Student: The target is a DUF2914 domain-containing protein from Rhodovarius, with this sequence: MLRRALFGLLALPSVAQAQKVESLDPQSTDRRALTELLEPLFRNATYGPVQLRVRLMRRSGDLAYARVRARRPGGRPILWENTDFRGRVTEPEADCHVLLGWRDGGWQVLEVIAGAPHAPDIDWRERFGLPEGLV

The starting binder is a nanobody, numbered sequentially along its chain: QVQLQESGGGLVQAGGSLRLSCAASRSILNINNINWYRQPPGMQRELVATIIGDFIPVYADSVKGRFTISRDRARNTVYLQMNSLKPEDTGVYYCNAFSIDKETRELEDYWGQGTQVTVSS

Predicted complex (target, then binder):
Amino acid sequence: MLRRALFGLLALPSVAQAQKVESLDPQSTDRRALTELLEPLFRNATYGPVQLRVRLMRRSGDLAYARVRARRPGGRPILWENTDFRGRVTEPEADCHVLLGWRDGGWQVLEVIAGAPHAPDIDWRERFGLPEGLV
Amino acid sequence: QVQLQESGGGLVQAGGSLRLSCAASRSILNINNINWYRQPPGMQRELVATIIGDFIPVYADSVKGRFTISRDRARNTVYLQMNSLKPEDTGVYYCNAFSIDKETRELEDYWGQGTQVTVSS
Repeated sequence: MLRRALFGLLALPSVAQAQKVESLDPQSTDRRALTELLEPLFRNATYGPVQLRVRLMRRSGDLAYARVRARRPGGRPILWENTDFRGRVTEPEADCHVLLGWRDGGWQVLEVIAGAPHAPDIDWRERFGLPEGLV
Repeated sequence: QVQLQESGGGLVQAGGSLRLSCAASRSILNINNINWYRQPPGMQRELVATIIGDFIPVYADSVKGRFTISRDRARNTVYLQMNSLKPEDTGVYYCNAFSIDKETRELEDYWGQGTQVTVSS
């Protein structure tokens, strides 16, 4: 009844279509929690204090994508060659790209790309089957 | 499905070193959050170290400075180098991969069978 209650040509949304991509408001709990999650990671990986600015965050079910500007205190750029990201940054002034998965009541970081003009969208879609519009 | 197999455990004196390996049955290019957990005798399993992608390590405070996680993409293997071992490091060490199943789009855990590490005084 319920899933097929309507009529003739009615198509019920597939499970994939139910995975709506939503941009998260700057004041959302998830978006605020993101900075607390990422600050220790970047502090440790870059060997020093960081200031993070979440530029956007999108969520689709248990997956999330965030674009983050990372700087030293005072707004100074990070010298990526002196960090764990050495050899992995294509554009030092560009944002960082973070893929997250929800596990056991919290976000866990799946991928981090620092200093790139865009996320590796095609690669992430092939590896993870991400919903369109997430990245 | 990814199958994980740990190796390199054993008995070692306090202060000694061991290197654990976690071999994956398929390319780990599709697995981006690989973890080492341990279960001390009579205790709950606890996170020890994780590697995000193939280069960002994160450690529990209790092992920081002594353990090093690393990833060899060509060999489909993740390592845990354990130095300055203490009796409290004794336990079963498990490799865990946290991955998205492309077909279901659900996050799944893959676990190895574990390898015993025993650190004697």

Tutor: Every structure here is predicted, and every binding outcome is computed from those structures rather than measured.

Student: Say we engineer p.Gly53Lys into the binder's CDR2. Gain, loss, or no real change in binding?

Tutor: A predicted loss, so the starting design remains the parent, the one we build on. Gly53 only grazes target Leu110 and Glu111. Lysine forms a salt bridge with Glu111, but also brings its positive charge near the target's Arg127. That repulsion, or the bulk added where there was no side chain, may outweigh the new bridge.

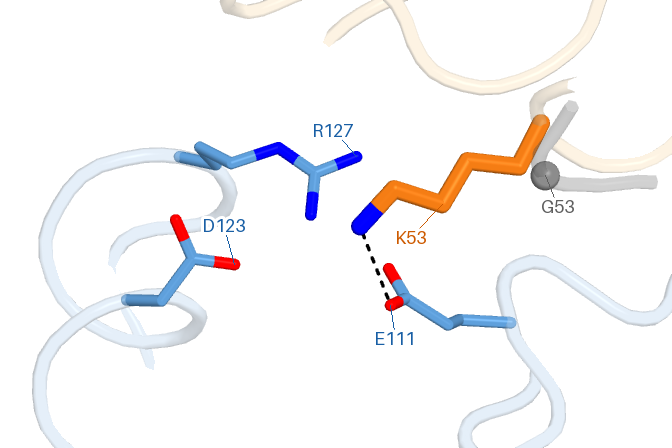
The p.Gly53Lys site, with the old residue in gray, the new one in orange, and target Glu111, Asp123 and Arg127 in blue. Here and below, any dashes link polar atoms that lie close in one sampled model; the text counts only contacts that most of the models share.

Student: Does the p.Phe98Lys variant, in CDR3, lose affinity for the target?

Tutor: Yes, predicted affinity is lost. Phe98 lies against target Arg103, Gln108 and Leu110, and lysine keeps only Gln108. The binder's Asn96 also loses its hydrogen bond to Arg103. A flat ring probably suits the leucine and arginine surfaces better than a thin, charged chain does.

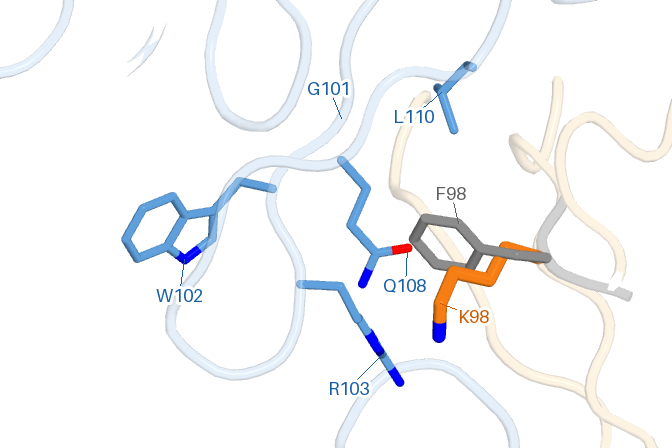
Mutation p.Phe98Lys beside target Arg103, Gln108 and Leu110.

Student: What would you expect from p.Asn96Trp, in the same loop?

Tutor: Expect weaker binding, likely. Asn96 hydrogen-bonds to target Arg103, whereas tryptophan just rests against it. The binder shifts, and its Phe98 loses contact with that arginine. A large ring seems a poor exchange for a small polar partner.

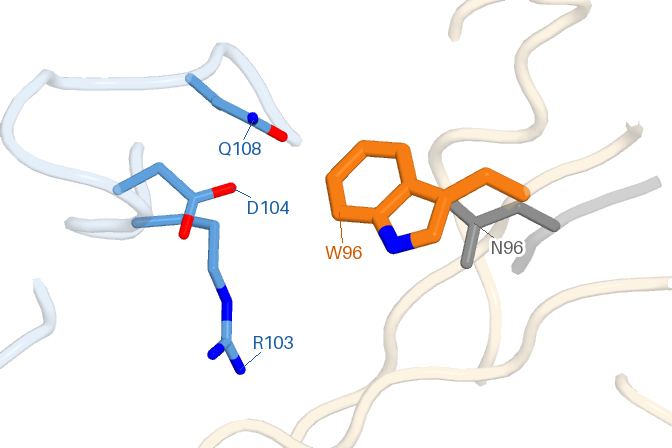
Mutation p.Asn96Trp with target Arg103, Asp104 and Gln108.

Student: Say we put p.Asp109Tyr into CDR3. Gain, loss, or no real change?

Tutor: Loss, according to the prediction. The binder's Asp109 forms a salt bridge with target Arg103, while neutral tyrosine merely brushes Trp102, Arg103 and Asp104 on the target. The binder also settles differently, which suggests that the charge pair helps position this loop.

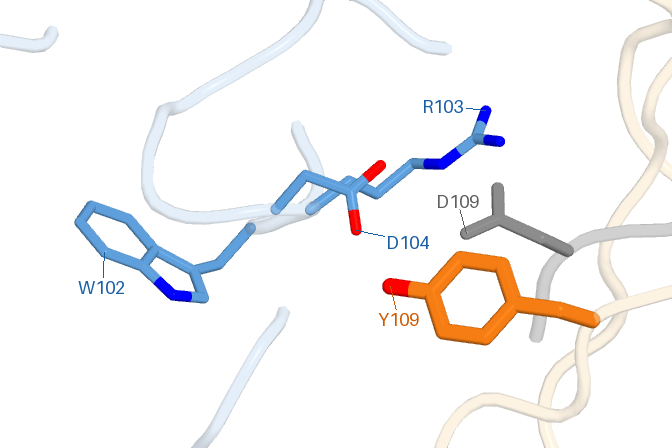
Mutation p.Asp109Tyr near target Trp102, Arg103 and Asp104.

Student: Does the CDR1 variant p.Asn35Asp lose affinity?

Tutor: Yes, the predicted loss is large. Asn35 makes only glancing contact with target Arg103, and with aspartate the binder cannot be placed reliably. An acid near an arginine looks attractive on paper, and the contacts don't explain why it fares so poorly.

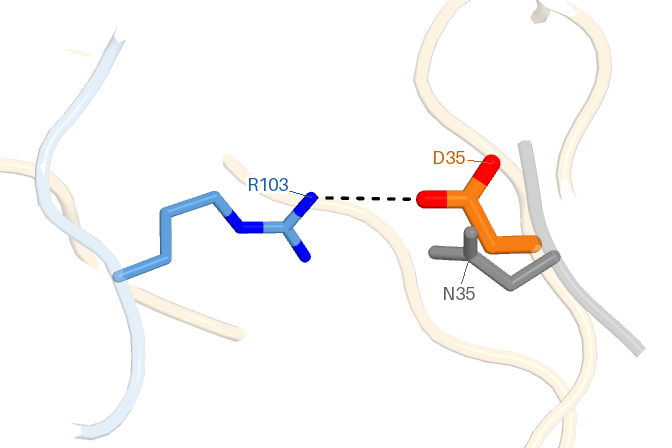
Mutation p.Asn35Asp and the target's Arg103.

Student: What would you expect if p.Phe98Glu were applied to CDR3?

Tutor: Expect much weaker binding. No dependable arrangement of the complex emerges, so there are no new contacts to read. Since both lysine and glutamate do worse than phenylalanine, I infer that neither charge can replace the ring's packing on target Arg103, Gln108 and Leu110.

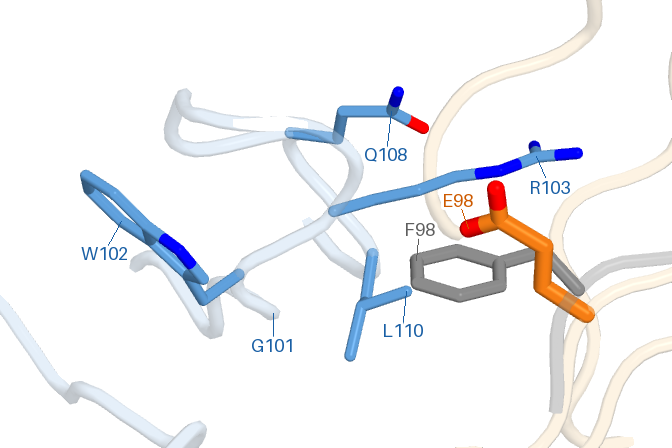
Variant p.Phe98Glu laid onto the parent's pose, with target Arg103, Gln108 and Leu110.

Student: Say this round brings p.Lys102Arg into CDR3. Gain, loss, or no real change?

Tutor: No real change is predicted, and the parent stays. Lys102 hydrogen-bonds to the backbone of target Glu126 and leans on Arg127 and Phe128. Arginine hardly reaches Arg127. Giving up those contacts costs so little that they probably contribute little.

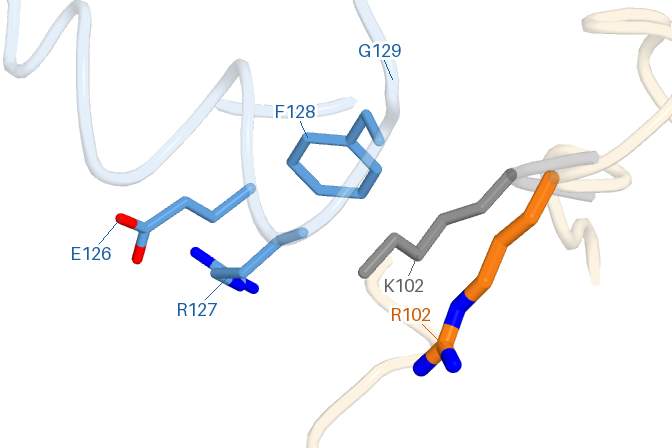
Mutation p.Lys102Arg alongside target Glu126, Arg127, Phe128 and Gly129.

Student: Back in CDR2, does p.Gly53Tyr lose affinity?

Tutor: Yes, computed affinity falls sharply. Tyrosine presses against target Glu111, which glycine only skims, but that contact alone doesn't explain the drop. With lysine also unfavorable, the position may need glycine's small size or its backbone freedom.

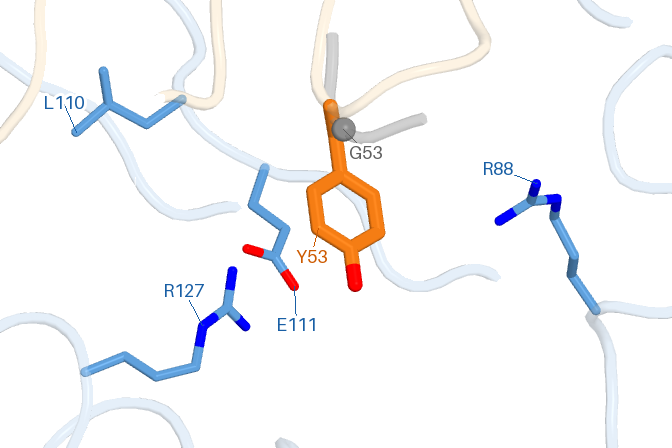
Mutation p.Gly53Tyr among target Arg88, Leu110, Glu111 and Arg127.

Student: What would you expect from its neighbor, p.Ile52Glu?

Tutor: Expect far weaker binding. Ile52 sits on the hydrophobic side chains of target Leu41 and Val109, and the glutamate variant has no trustworthy placement. Burying a carboxylate there would presumably strip away its water without supplying a countercharge.

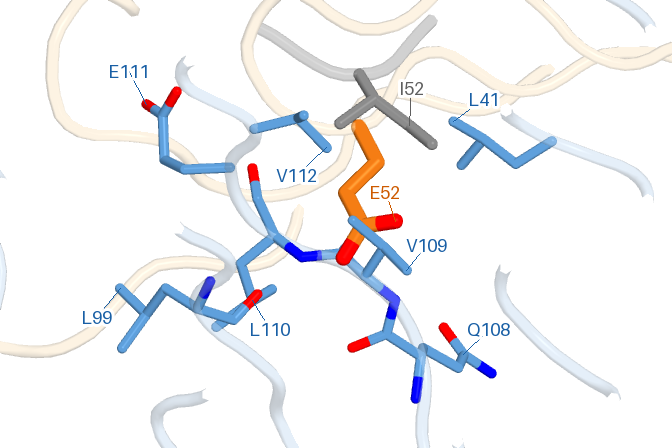
Variant p.Ile52Glu overlaid on the parent's pose, near target Leu41 and Val109.

Student: Say we engineer p.Asn33Asp into CDR1. Gain, loss, or no real change?

Tutor: A large predicted loss. Asn33 hydrogen-bonds to target Gln108 and the backbone of Val109, while the variant's binding geometry is uncertain. Aspartate has nearly the same shape, but it is charged and its side chain cannot donate a hydrogen bond. Either difference could be responsible.

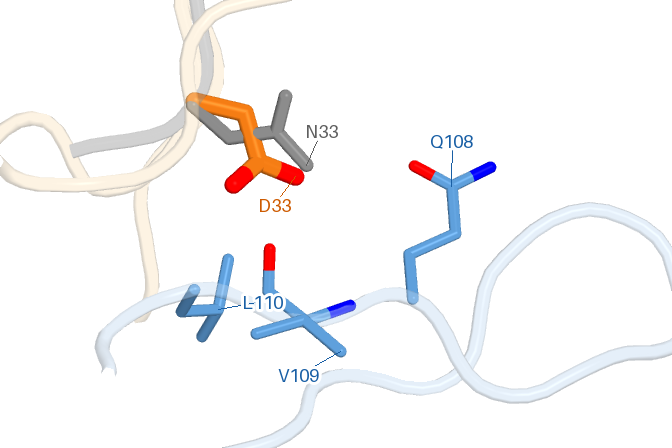
Variant p.Asn33Asp laid onto the parent's pose, with target Gln108, Val109 and Leu110.

Student: Does the adjacent p.Asn32Tyr variant lose affinity?

Tutor: Yes, modelled affinity is lost. Asn32 contacts target Leu110 and Phe128 and hydrogen-bonds to Glu111. Tyrosine retains only Phe128. The short amide apparently fits against the hydrophobic residues while reaching the acid, which the long phenol does not manage.

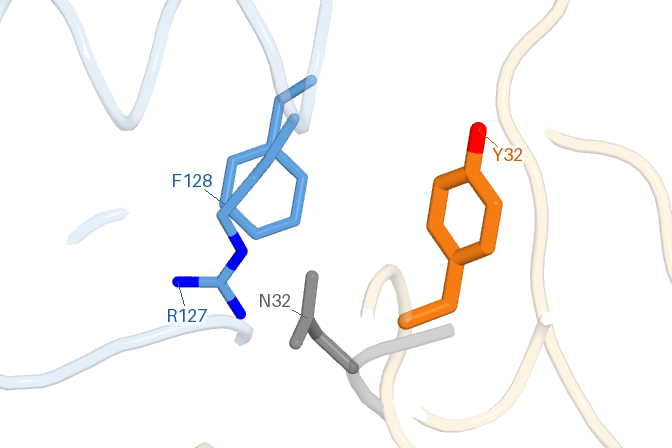
Mutation p.Asn32Tyr by target Arg127 and Phe128, with the parent laid onto the new pose.

Student: What would you expect if p.Ile52Tyr were applied to CDR2?

Tutor: Expect much weaker binding, likely. Tyrosine meets target Leu41 and Val109 just as isoleucine does, but the binder's Phe55 loses contact with target Asp84. The larger ring may nudge the loop out of place: touching the same residues need not mean fitting them equally well.

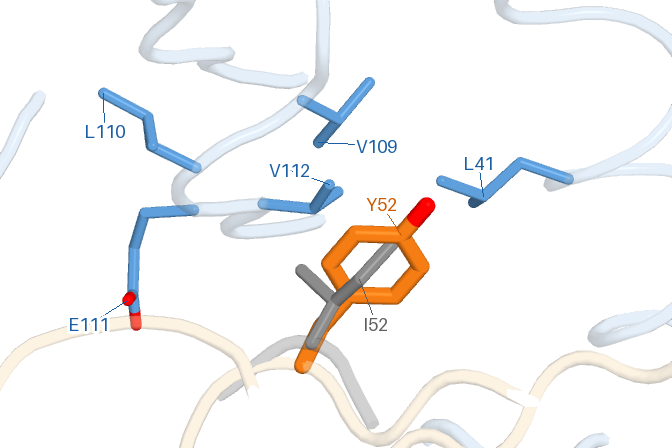
Mutation p.Ile52Tyr with target Leu41, Val109 and their neighbors.

Student: Say we introduce p.Ile56Lys, also in CDR2. Gain, loss, or no real change?

Tutor: A computed loss. Ile56 nestles against target Leu41, Phe85 and Val112, whereas lysine lies against Asp84. The binder shifts, and its Phe55 leaves target Asp84 and Arg88 for Leu41, Ala45 and Val112. It looks as though the ring moves to cover a hydrophobic patch that lysine serves poorly.

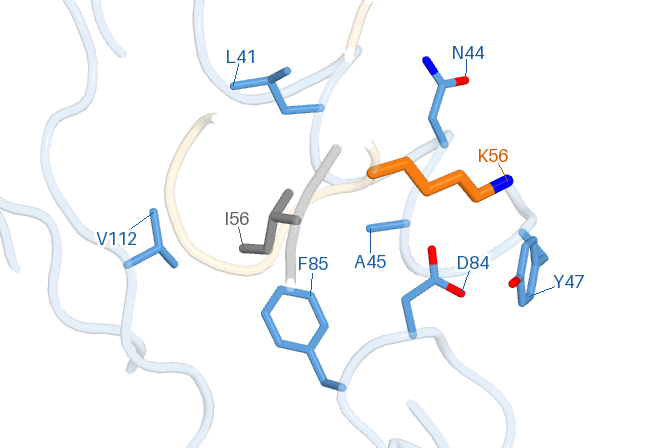
Mutation p.Ile56Lys among target Leu41, Ala45, Asp84, Phe85 and Val112.

Student: Does the CDR3 variant p.Arg105Tyr lose affinity?

Tutor: No, predicted affinity is about preserved, though the mutation isn't kept. Arg105 touches target Gly129 and hydrogen-bonds to its backbone. Tyrosine trades that bond for broader contact, across target Gln19, Gly129, Leu130 and Pro131, while the binder's Lys102 lets go of target Glu126 and Phe128. The gains and losses may simply cancel.

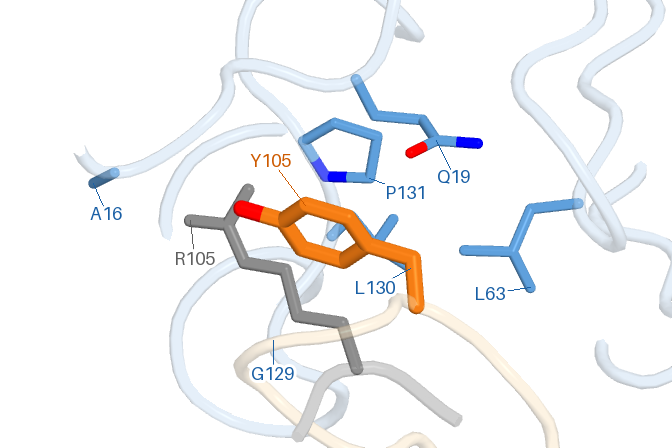
Mutation p.Arg105Tyr beside target Gln19, Gly129, Leu130 and Pro131.

Student: What would you expect from p.Ile52Met in CDR2?

Tutor: Expect far weaker binding. Methionine still reaches target Leu41 and Val109, and the backbone of binder Tyr59 gains a hydrogen bond to target Asn44. But the binder's Asn32, Phe55 and Ile56 lose their respective links to target Glu111, Asp84 and Val112. Taken with glutamate and tyrosine, this suggests that the site needs isoleucine's compact, branched shape as well as its hydrophobicity.

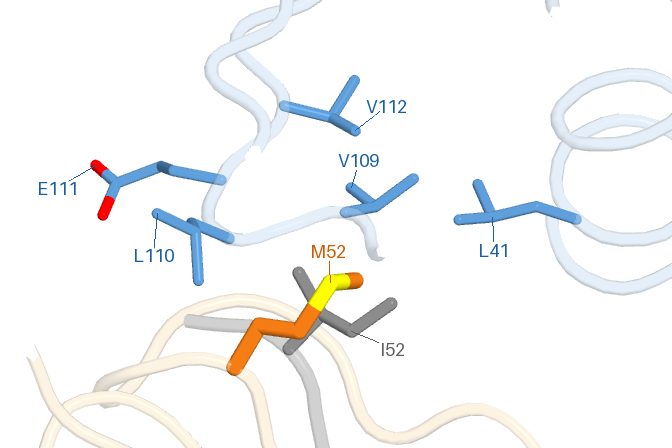
Mutation p.Ile52Met with target Leu41, Val109, Glu111 and Val112.

Student: Say we engineer p.Ile56Leu into the same loop. Gain, loss, or no real change?

Tutor: A large predicted gain, and this variant becomes the parent. Where isoleucine contacts target Leu41, Phe85 and Val112, leucine contacts Leu41 and Asp84, and the binder's Phe55 comes away from Asp84. Those changes don't explain so large an improvement. Leucine stays hydrophobic, unlike lysine, and branches farther from the backbone, which perhaps lets the loop sit more comfortably.

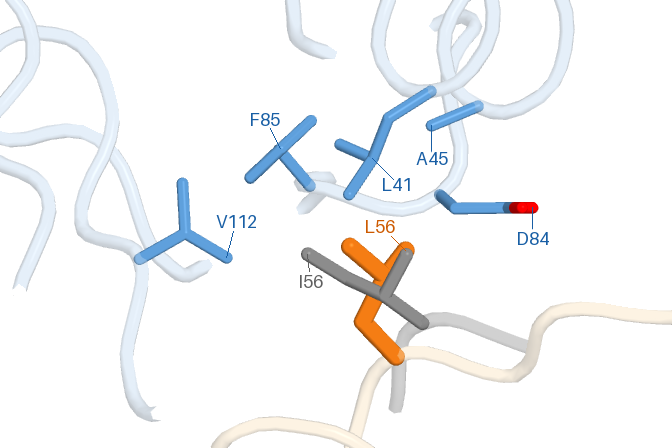
Mutation p.Ile56Leu among target Leu41, Asp84, Phe85 and Val112.

Student: On that parent, does the neighboring p.Pro57Lys lose affinity?

Tutor: No, it gains predicted affinity and becomes the new parent, with Leu56 retained. Pro57 has no consistent contact, while Lys57 hydrogen-bonds through its backbone to target Asn44. Replacing proline frees the backbone and restores an amide hydrogen, so lysine's charge may be incidental. Elsewhere, binder Phe55 regains target Asp84, and the backbone bond to target Arg127 passes from binder Leu29 to Asn30, although binder Asn32 loses its packing on target Leu110 and Phe128.

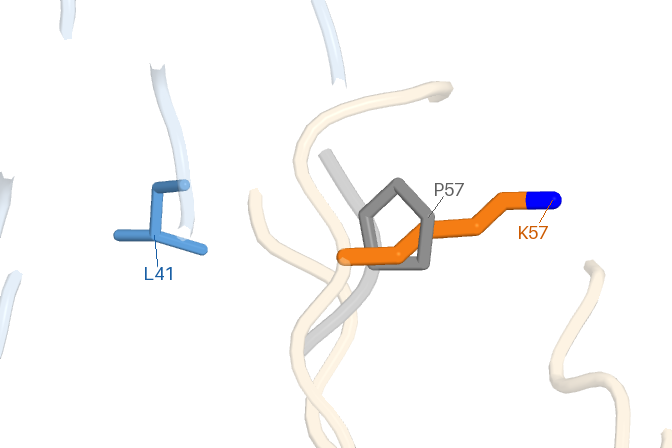
Mutation p.Pro57Lys near target Leu41, with the parent laid onto the new pose.

Student: What would you expect if p.Phe98Met were applied to this parent's CDR3?

Tutor: Expect weaker binding, so the parent stays. Here Phe98 spans target Gly101, Arg103, Gln108 and Leu110, and methionine holds only Gln108. As with lysine, binder Asn96 loses its bond to Arg103, and new bonds from binder Lys102 and Arg105 to the target's backbone don't compensate. Even an uncharged, hydrophobic replacement falls short, which points to the ring itself.

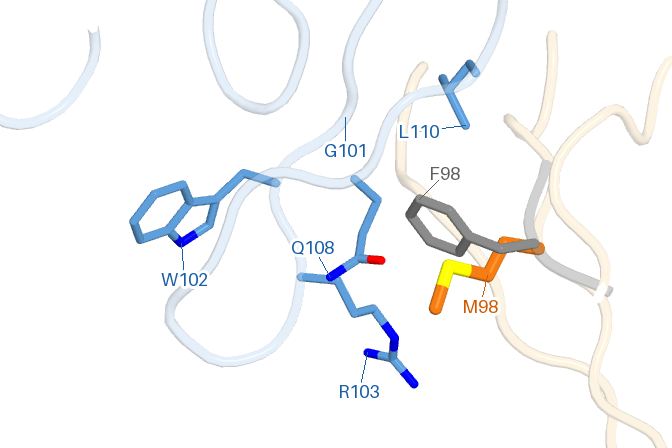
Mutation p.Phe98Met beside target Gly101, Arg103, Gln108 and Leu110.

Student: Which design comes out best overall?

Tutor: The one carrying p.Ile56Leu and p.Pro57Lys, which is predicted to bind far better than the start and has a confidently modelled interface: QVQLQESGGGLVQAGGSLRLSCAASRSILNINNINWYRQPPGMQRELVATIIGDFLKVYADSVKGRFTISRDRARNTVYLQMNSLKPEDTGVYYCNAFSIDKETRELEDYWGQGTQVTVSS

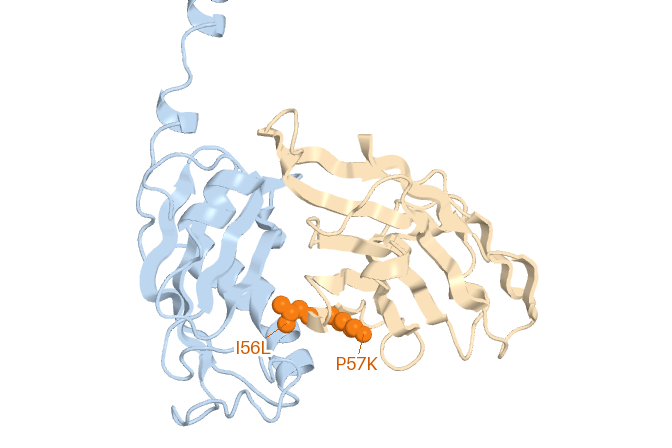
The whole final complex, with the target in pale blue, the binder in pale orange, and the Leu56 and Lys57 side chains as orange spheres.

Student: So what does this target want from a binder?

Tutor: The predictions favor closely fitted hydrophobic side chains in CDR2. Ile52 covers target Leu41 and Val109, and Phe55 lies on target Asp84, Phe85 and Arg88. Leu56, in the final complex, contacts target Leu41, Phe85 and Val112. The loop does best with glycine at 53 and with lysine replacing proline at 57, where the backbone bonds to target Asn44.

In CDR1 they favor small, neutral amides: Asn32 for target Glu111, Asn33 for the backbone of target Val109, and Asn35 for reasons that remain unclear. In CDR3 they favor surrounding target Arg103 with a hydrogen bond from Asn96, a ring from Phe98 and a negative charge from Asp109. Binder Ile100 and Leu107 also cover target Leu63 and Leu110, though no round probes them, while positions 102 and 105 tolerate the replacements tried.

The predictions argue against acids at binder positions 33, 35, 52 and 98, lysine at 56, and large side chains at 32, 53 and 96, as well as removing the ring at 98 or the acid at 109. They also warn against treating hydrophobic residues as interchangeable: replacing isoleucine brings a large predicted loss with methionine at 52, and a large predicted gain with leucine at 56.